Biochemist: The design is a nanobody against a polymerase nucleotidyl transferase domain-containing protein.

Target: MKARRLIREDTLRDPRYPAHKIADQLLPYLRVLVEQFQPHRVILFGSYAYGQPNRDSDVDLLIIKELRQSPLKEAIAIRQAWWPVRKVSASLPFDLLVIDEAGHRERLEHAAGFYDRAVSEGLTLA

Starting nanobody: EVQLVESGGGLVQPGGSLRLSCAASGRTSSISIMGWFRQAPGQEREFVALIWWKWGIADYSDSAKGRFTISRDNAKNTVYLQMNSLKPEDTGVYFCAAYVASPTDEIYWGQGTQVTVSS

Folding the sequences together gives this model.
């Protein structure tokens, strides 16, 4: 079962959330992310989860995964894996926050307001 | 293009403190991450600390946790590394890095600033 994890397509396509407007464009990126990086959780937050996105809005992803390298290198590796998707699909303006379970717990204890909202009101997509 | 200028390195005794600064200039509005890496002679450049620019969240290497603090001044596009309880093992050249995710997916590096911890 290591090649495929469930992506919560029903949540992504739910018209209650602004993300449904970009579901077709977002899914190929989520598939690569899940298959190649096997995250513990992927949470969509920000305007596409609970706001009013426009054409300049970022797609904000909180990616909780085991870190095998610095968080910077993890973010770069994900974006590099996405390069083939950008060639054949819409380019989306992602902002990535990549942390491990220990960092996640620490931030919940000392939470900034945006982080609490991202976790509680964000869309868990994987 | 982003240019990075580090300052604040120097010679310090074990147990001492230093504060590094890195000022970013150029197309700074696209910076998504800024941080610090270090390199000792004969070693690979290793991660020390970073800050996710949009959210102001800091992350640290295991060796930096509890001793170092990264912070930022958004108005000056400047990141700081407060280094406390310095050890000889912290000796090396400290490089500032800035990552621009879109459109270039590029890392920009400063020239480095030497930190030497010895008695």
């Amino acid at each position: 079962m290591k090649a495929r994890r469930l992506i919560r397509e029903d949540t992504l396509r739910d018209p209650r959330y602004p993300a449904h407007k970009i579901a077709d464009q977002l899914l190929p990126y989520l598939r690569v992310l899940v298959e190649q990086f096997q995250p513990h959780r992927v949470i969509l937050f920000g305007s596409y989860a609970y706001g009013q996105p426009n054409r300049d809005s970022d797609v904000d992803l909180l990616i909780i995964k085991e870190l095998r390298q610095s968080p910077l290198k993890e973010a770069i590796a994900i974006r590099q894996a996405w390069w083939p998707v950008r060639k054949v699909s819409a380019s989306l303006p992602f902002d990535l926050l990549v942390i491990d379970e220990a960092g996640h717990r620490e931030r919940l204890e000392h939470a900034a307001g945006f982080y609490d909202r991202a976790v509680s009101e964000g869309l868990t997509l994987a | 293009e982003v240019q990075l200028v580090e300052s604040g390195g120097g010679l310090v005794q074990p147990g001492g403190s230093l504060r590094l600064s890195c000022a970013a200039s150029g197309r700074t509005s696209s910076i998504s991450i800024m941080g610090w890496f270090r390199q000792a002679p004969g070693q690979e450049r290793e991660f020390v600390a970073l800050i996710w620019w949009k959210w102001g969240i800091a992350d640290y290497s295991d060796s930096a946790k509890g001793r170092f603090t990264i912070s930022r001044d958004n108005a000056k596009n400047t990141v700081y590394l407060q280094m406390n309880s310095l050890k000889p093992e912290d000796t090396g050249v400290y490089f500032c890095a800035a990552y621009v995710a879109s459109p270039t997916d590029e890392i920009y590096w400063g020239q480095g600033t030497q930190v030497t911890v010895s008695s």

Numbering is sequential along each chain, with no antibody scheme. How does the nanobody sit?

Structural biologist: Every structure and binding effect here is computed rather than measured. In CDR2, W52, W55 and I57 gather around target L97 on a strand, while K54 pairs with target D58, D60 and D95. Binder I33, F37, F47 and L50 cover the target's S70 to L72 stretch, and CDR3 meets target I76 and R79 along a helix. This design is our first reference.

Biochemist: What does A58V/I107Y do?

Structural biologist: A58 hydrogen-bonds through its backbone to target R107, and I107 rests against target I76. The mutant is predicted to bind far more weakly. It has no reliable pose, so crowding by the larger side chains is only a guess.

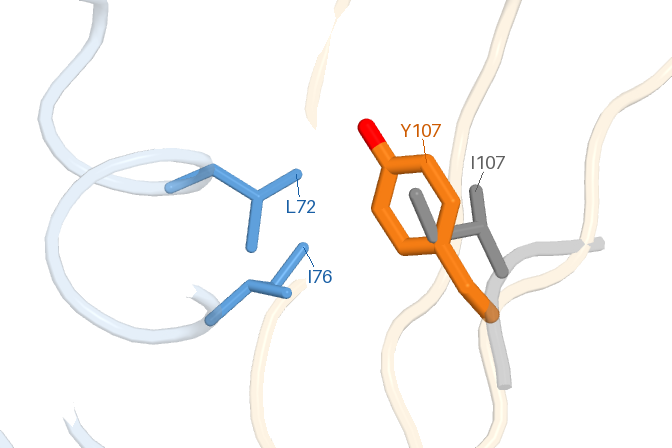
I107Y beside target L72 and I76, with the old side chain gray, the new one orange and target residues blue. Dashes in these pictures mark polar contacts in a single prediction; the text counts only contacts that most of the models share.

Biochemist: And D105P, in CDR3?

Structural biologist: D105 only grazes target R79. The edit is predicted to diminish binding. Proline makes no lasting target contact, and its ring may restrict the loop unfavorably.

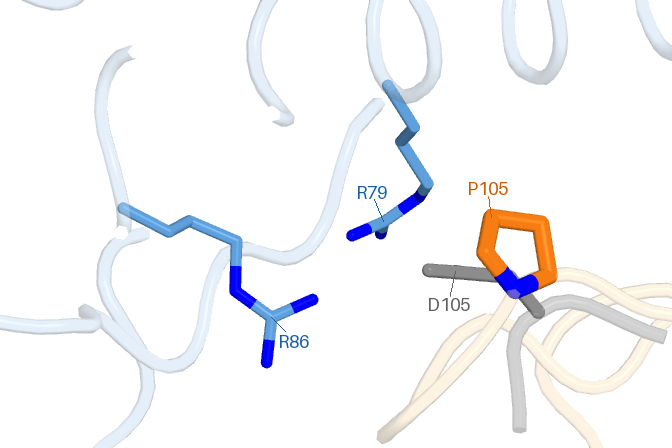
D105P near target R79 and R86.

Biochemist: What about L50V/A101D?

Structural biologist: L50 touches target P71 and L72, and A101 touches target R79. This mutant underperforms in silico. D101 gains a salt bridge to R79, but the shorter V50 loses L72, and binder D59 loses its bridge to target R107. Those losses may outweigh the new charge pair.

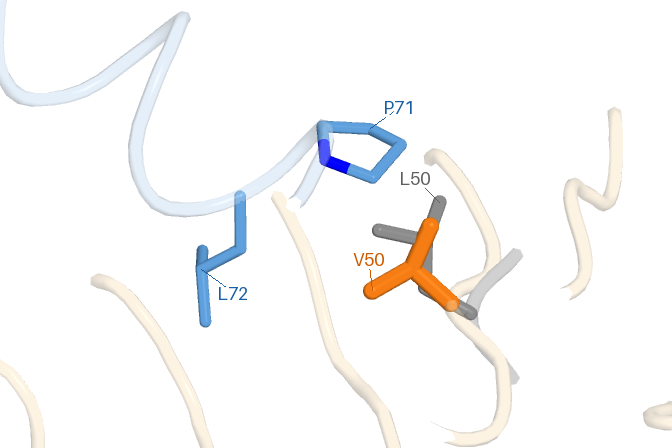
L50V beside target P71 and L72.

Biochemist: How does L50E/Y99F/I107V fare?

Structural biologist: L50 covers target P71 and L72, Y99 spans target L72, I76 and R79, and I107 also meets I76. Together the edits are expected to reduce affinity sharply, and no dependable pose emerges. Putting a charge against nonpolar residues is a plausible cause, though that edit isn't isolated.

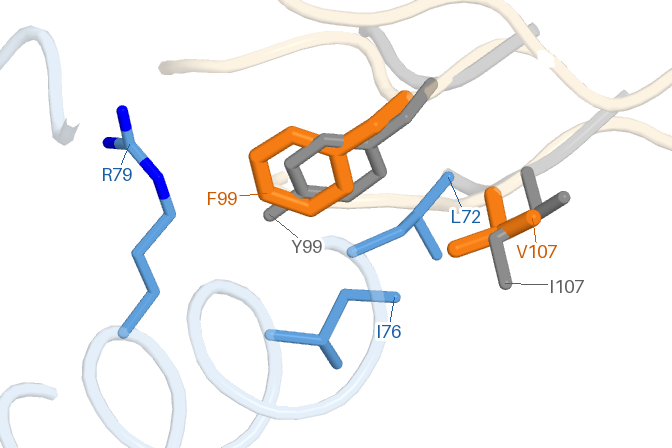
Y99F and I107V with target L72, I76 and R79.

Biochemist: And Y99D/A101G/T104S?

Structural biologist: Y99 lies along that helix, A101 touches target R79, and T104 has no stable partner. The combination is predicted to boost binding and becomes the reference. D99 keeps target L72 and I76 and forms a salt bridge with R79, which also gains a backbone hydrogen bond from S104. G101 scarcely reaches the arginine. Polar partners probably suit R79 better, but the edits share the credit.

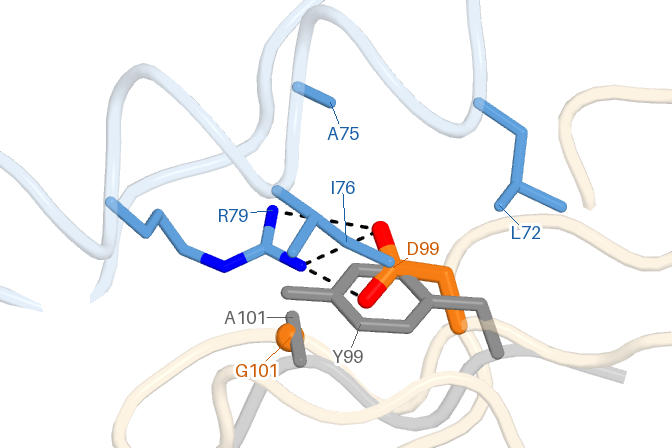
Y99D and A101G with target L72, A75, I76 and R79.

Biochemist: From there, what does A58T/I107V do?

Structural biologist: A58 has its backbone bond to target R107, and I107 now touches target L72, K73 and I76. The mutant is predicted to bind more weakly. T58 keeps the bond, but V107 retains only I76, and binder S104 loses its bond to target R79. Valine may be too short to cover this patch.

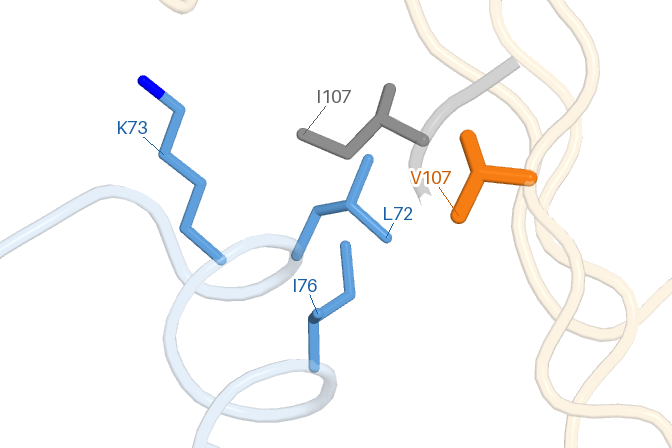
I107V against target L72, K73 and I76.

Biochemist: What happens with D59L/D105W?

Structural biologist: D59 now only brushes target P71 and R107, whereas D105 contacts and hydrogen-bonds to target Q80 and W83. This pair underperforms badly in silico and cannot be placed with confidence. Tryptophan may be too bulky where the loop meets the helix.

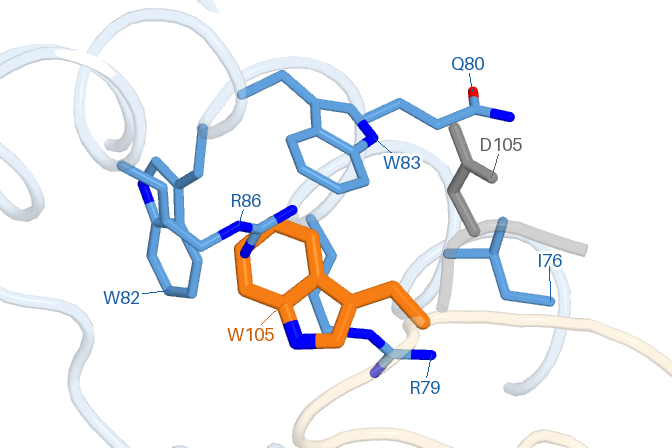
D105W laid onto the reference pose, near target R79, Q80, W83 and R86.

Biochemist: And I33V/S102G?

Structural biologist: I33, in CDR1, leans on target L72, while S102 skims target R79, R86, L92 and F94. The edits are predicted to diminish binding greatly. V33 still reaches L72 and G102 still skims R79, though binder S104 loses its bond there. The contacts hardly explain so large a drop; another glycine might loosen CDR3.

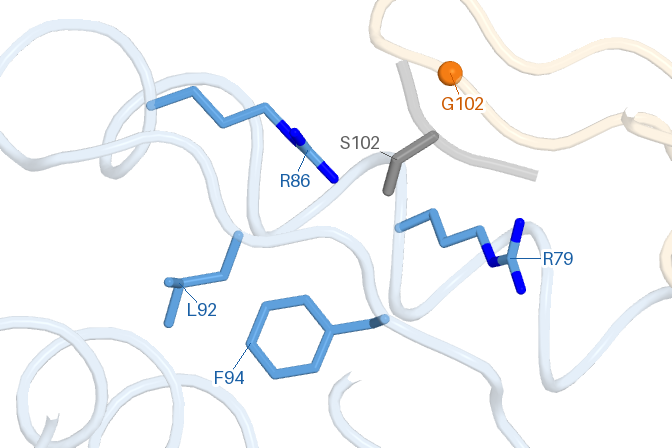
S102G near target R79, R86, L92 and F94.

Biochemist: How about I33T/W52E?

Structural biologist: I33 touches target L72. W52 lies against target P71 and L97 and hydrogen-bonds to the backbone of target L96. The mutant is predicted to bind much more weakly, with no trustworthy pose. Glutamate offers neither the indole's broad surface nor its hydrogen-bond donor, which likely matters, though threonine may contribute.

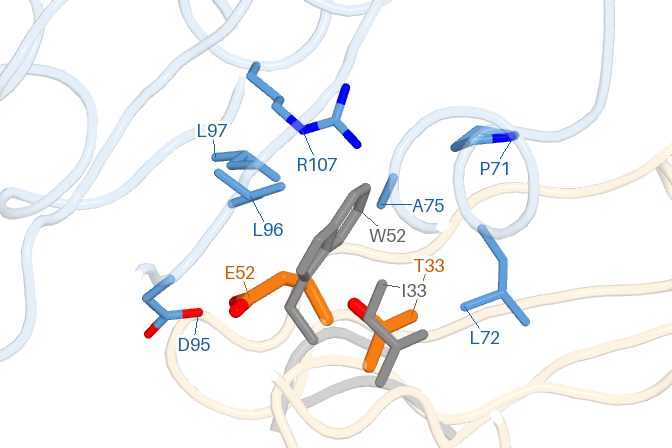
W52E and I33T with target P71, L72, L96 and L97.

Biochemist: What of W55V/I57Y/D99M?

Structural biologist: W55 contacts target F45, D60, D95, L96, L97 and F114. I57 meets target L97, R107 and F114, and D99 bridges to target R79. These edits are expected to reduce affinity severely. The pose is uncertain, but losing both a large aromatic surface and a charge pair could account for the result.

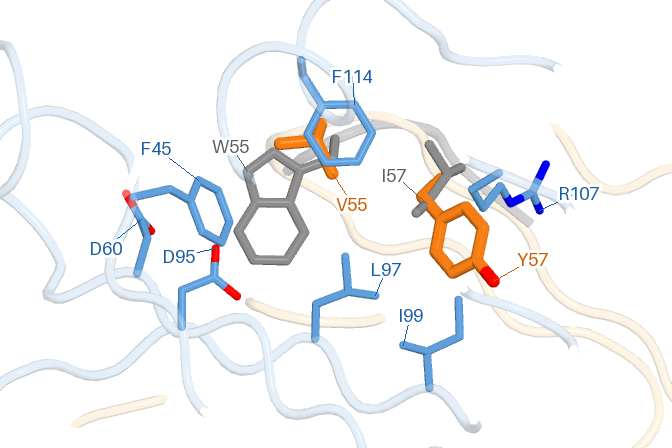
I57Y and W55V among target F45, D60, D95, L97, R107 and F114.

Biochemist: And K54N/D59L/S104F?

Structural biologist: K54 pairs with target D58, D60 and D95, D59 is peripheral, and S104 has its backbone bond to target R79. In silico, the mutant underperforms. N54 trades the salt bridges for a hydrogen bond to D95, L59 settles against target P71, and F104 only brushes R79. Lost polar contacts may be responsible, even though binder D105 gains a bridge to R79.

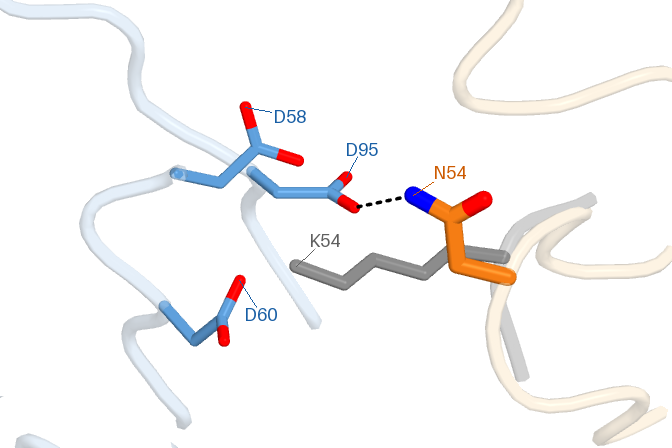
K54N facing target D58, D60 and D95.

Biochemist: What does I33L/D105G do?

Structural biologist: I33 touches target L72, and D105 engages target Q80 and W83. The mutant is predicted to bind more tightly and is the new reference. L33 keeps L72, and G105 keeps the backbone bond to Q80. Binder S104 now meets W83 but loses its bond to target R79, while binder S32 bonds to target D95 as K54 loses that bridge. Removing the side chain at 105 may help the loop settle, though neither edit is tested alone.

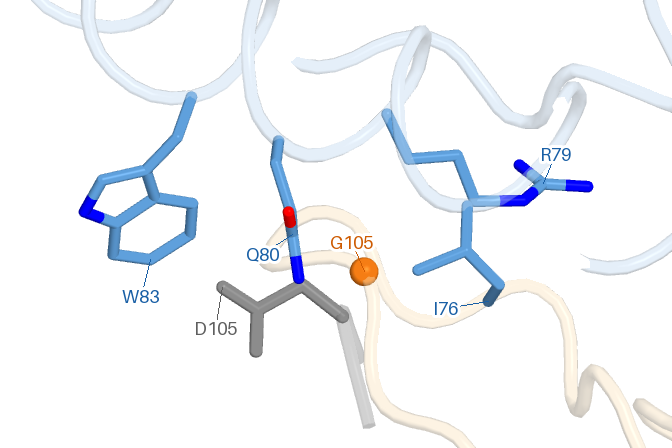
D105G beside target I76, R79, Q80 and W83.

Biochemist: And L50I/K54E/D59G?

Structural biologist: L50 covers target P71 and L72, K54 bridges to target D58 and D60, and D59 makes only glancing contacts. Predicted binding is essentially unchanged, so the reference stays. I50 loses L72, which binder F37 picks up, and E54 sits near the like charges of target D58, D60 and D95. The contacts don't explain why that is tolerated.

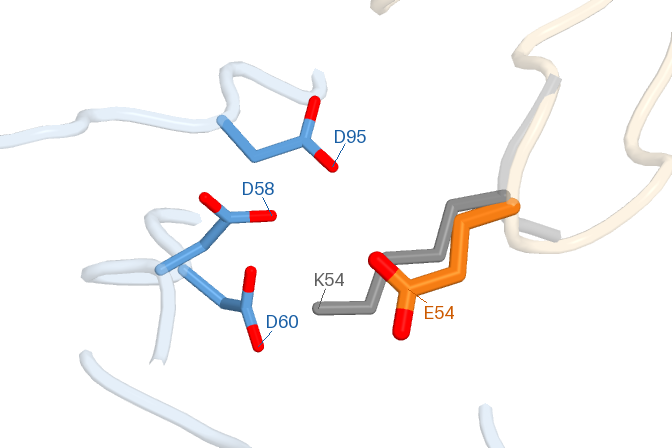
K54E facing target D58, D60 and D95.

Biochemist: What about E106K?

Structural biologist: E106, in CDR3, just grazes target I76. The edit is expected to enhance affinity and joins the reference. K106 makes the same faint contact, so no new interaction accounts for it. Longer-range electrostatics or a change in the loop's preferred shape might.

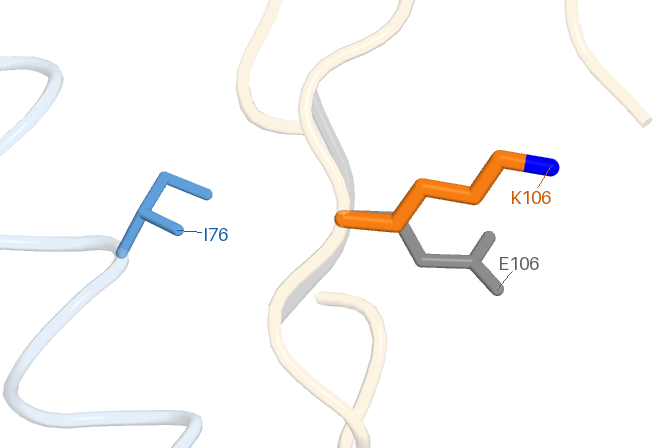
E106K near target I76.

Biochemist: How does G105Y fare?

Structural biologist: G105 bonds through its backbone to target Q80. This mutant is predicted to bind far more weakly. Tyrosine keeps that bond, contacts target R79, Q80, W83 and R86, and hydrogen-bonds to R86. However, binder P103 and S104 both lose W83, suggesting that the ring gains its contacts by displacing its neighbors.

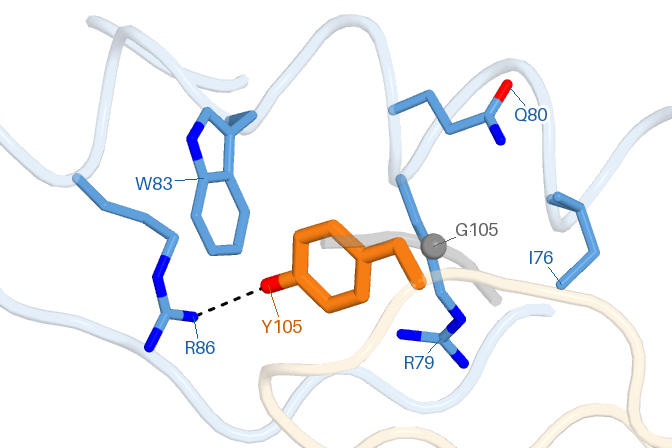
G105Y with target I76, R79, Q80, W83 and R86.

Biochemist: And S30G/L33I, in CDR1?

Structural biologist: S30 has no persistent target contact, and L33 touches target L72. The mutant outperforms the reference in silico and replaces it. G30 has no steady partner either, and the restored I33 still meets L72, so the contacts leave the gain unexplained.

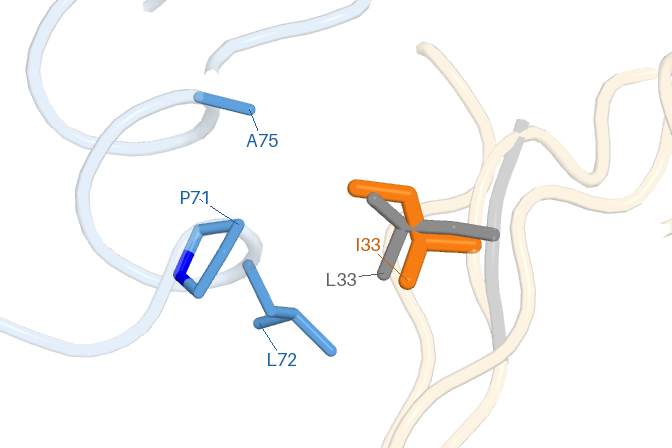
L33I beside target P71, L72 and A75.

Biochemist: Which design is best overall?

Structural biologist: That one, carrying S30G/Y99D/A101G/T104S/D105G/E106K. It is predicted to bind far more tightly than the start, with a confidently modelled interface.

Final nanobody: EVQLVESGGGLVQPGGSLRLSCAASGRTSGISIMGWFRQAPGQEREFVALIWWKWGIADYSDSAKGRFTISRDNAKNTVYLQMNSLKPEDTGVYFCAADVGSPSGKIYWGQGTQVTVSS

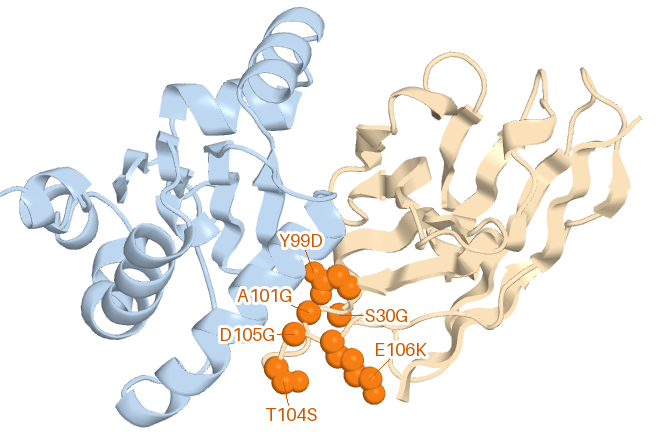
The final complex, with the target pale blue, the binder pale orange and side chains that differ from the start as orange spheres.

Biochemist: So what does this target want from a binder?

Structural biologist: The predictions favor keeping large hydrophobic side chains, W52, W55 and I57, around target L97, and aliphatic ones, I33, L50 and I107, over target P71, L72 and I76. Along the helix they favor an acidic D99 facing target R79, with small residues at binder 101, 104 and 105, in a loop that reaches target Q80 and W83. Lysine is preferred to glutamate at 106. K54 complements the target's aspartates, yet appears dispensable in at least one combination.

They disfavor proline or bulky aromatics at 105, even when a ring adds contacts. They also disfavor shortening the hydrophobic side chains or making them polar, although that evidence comes entirely from combined edits.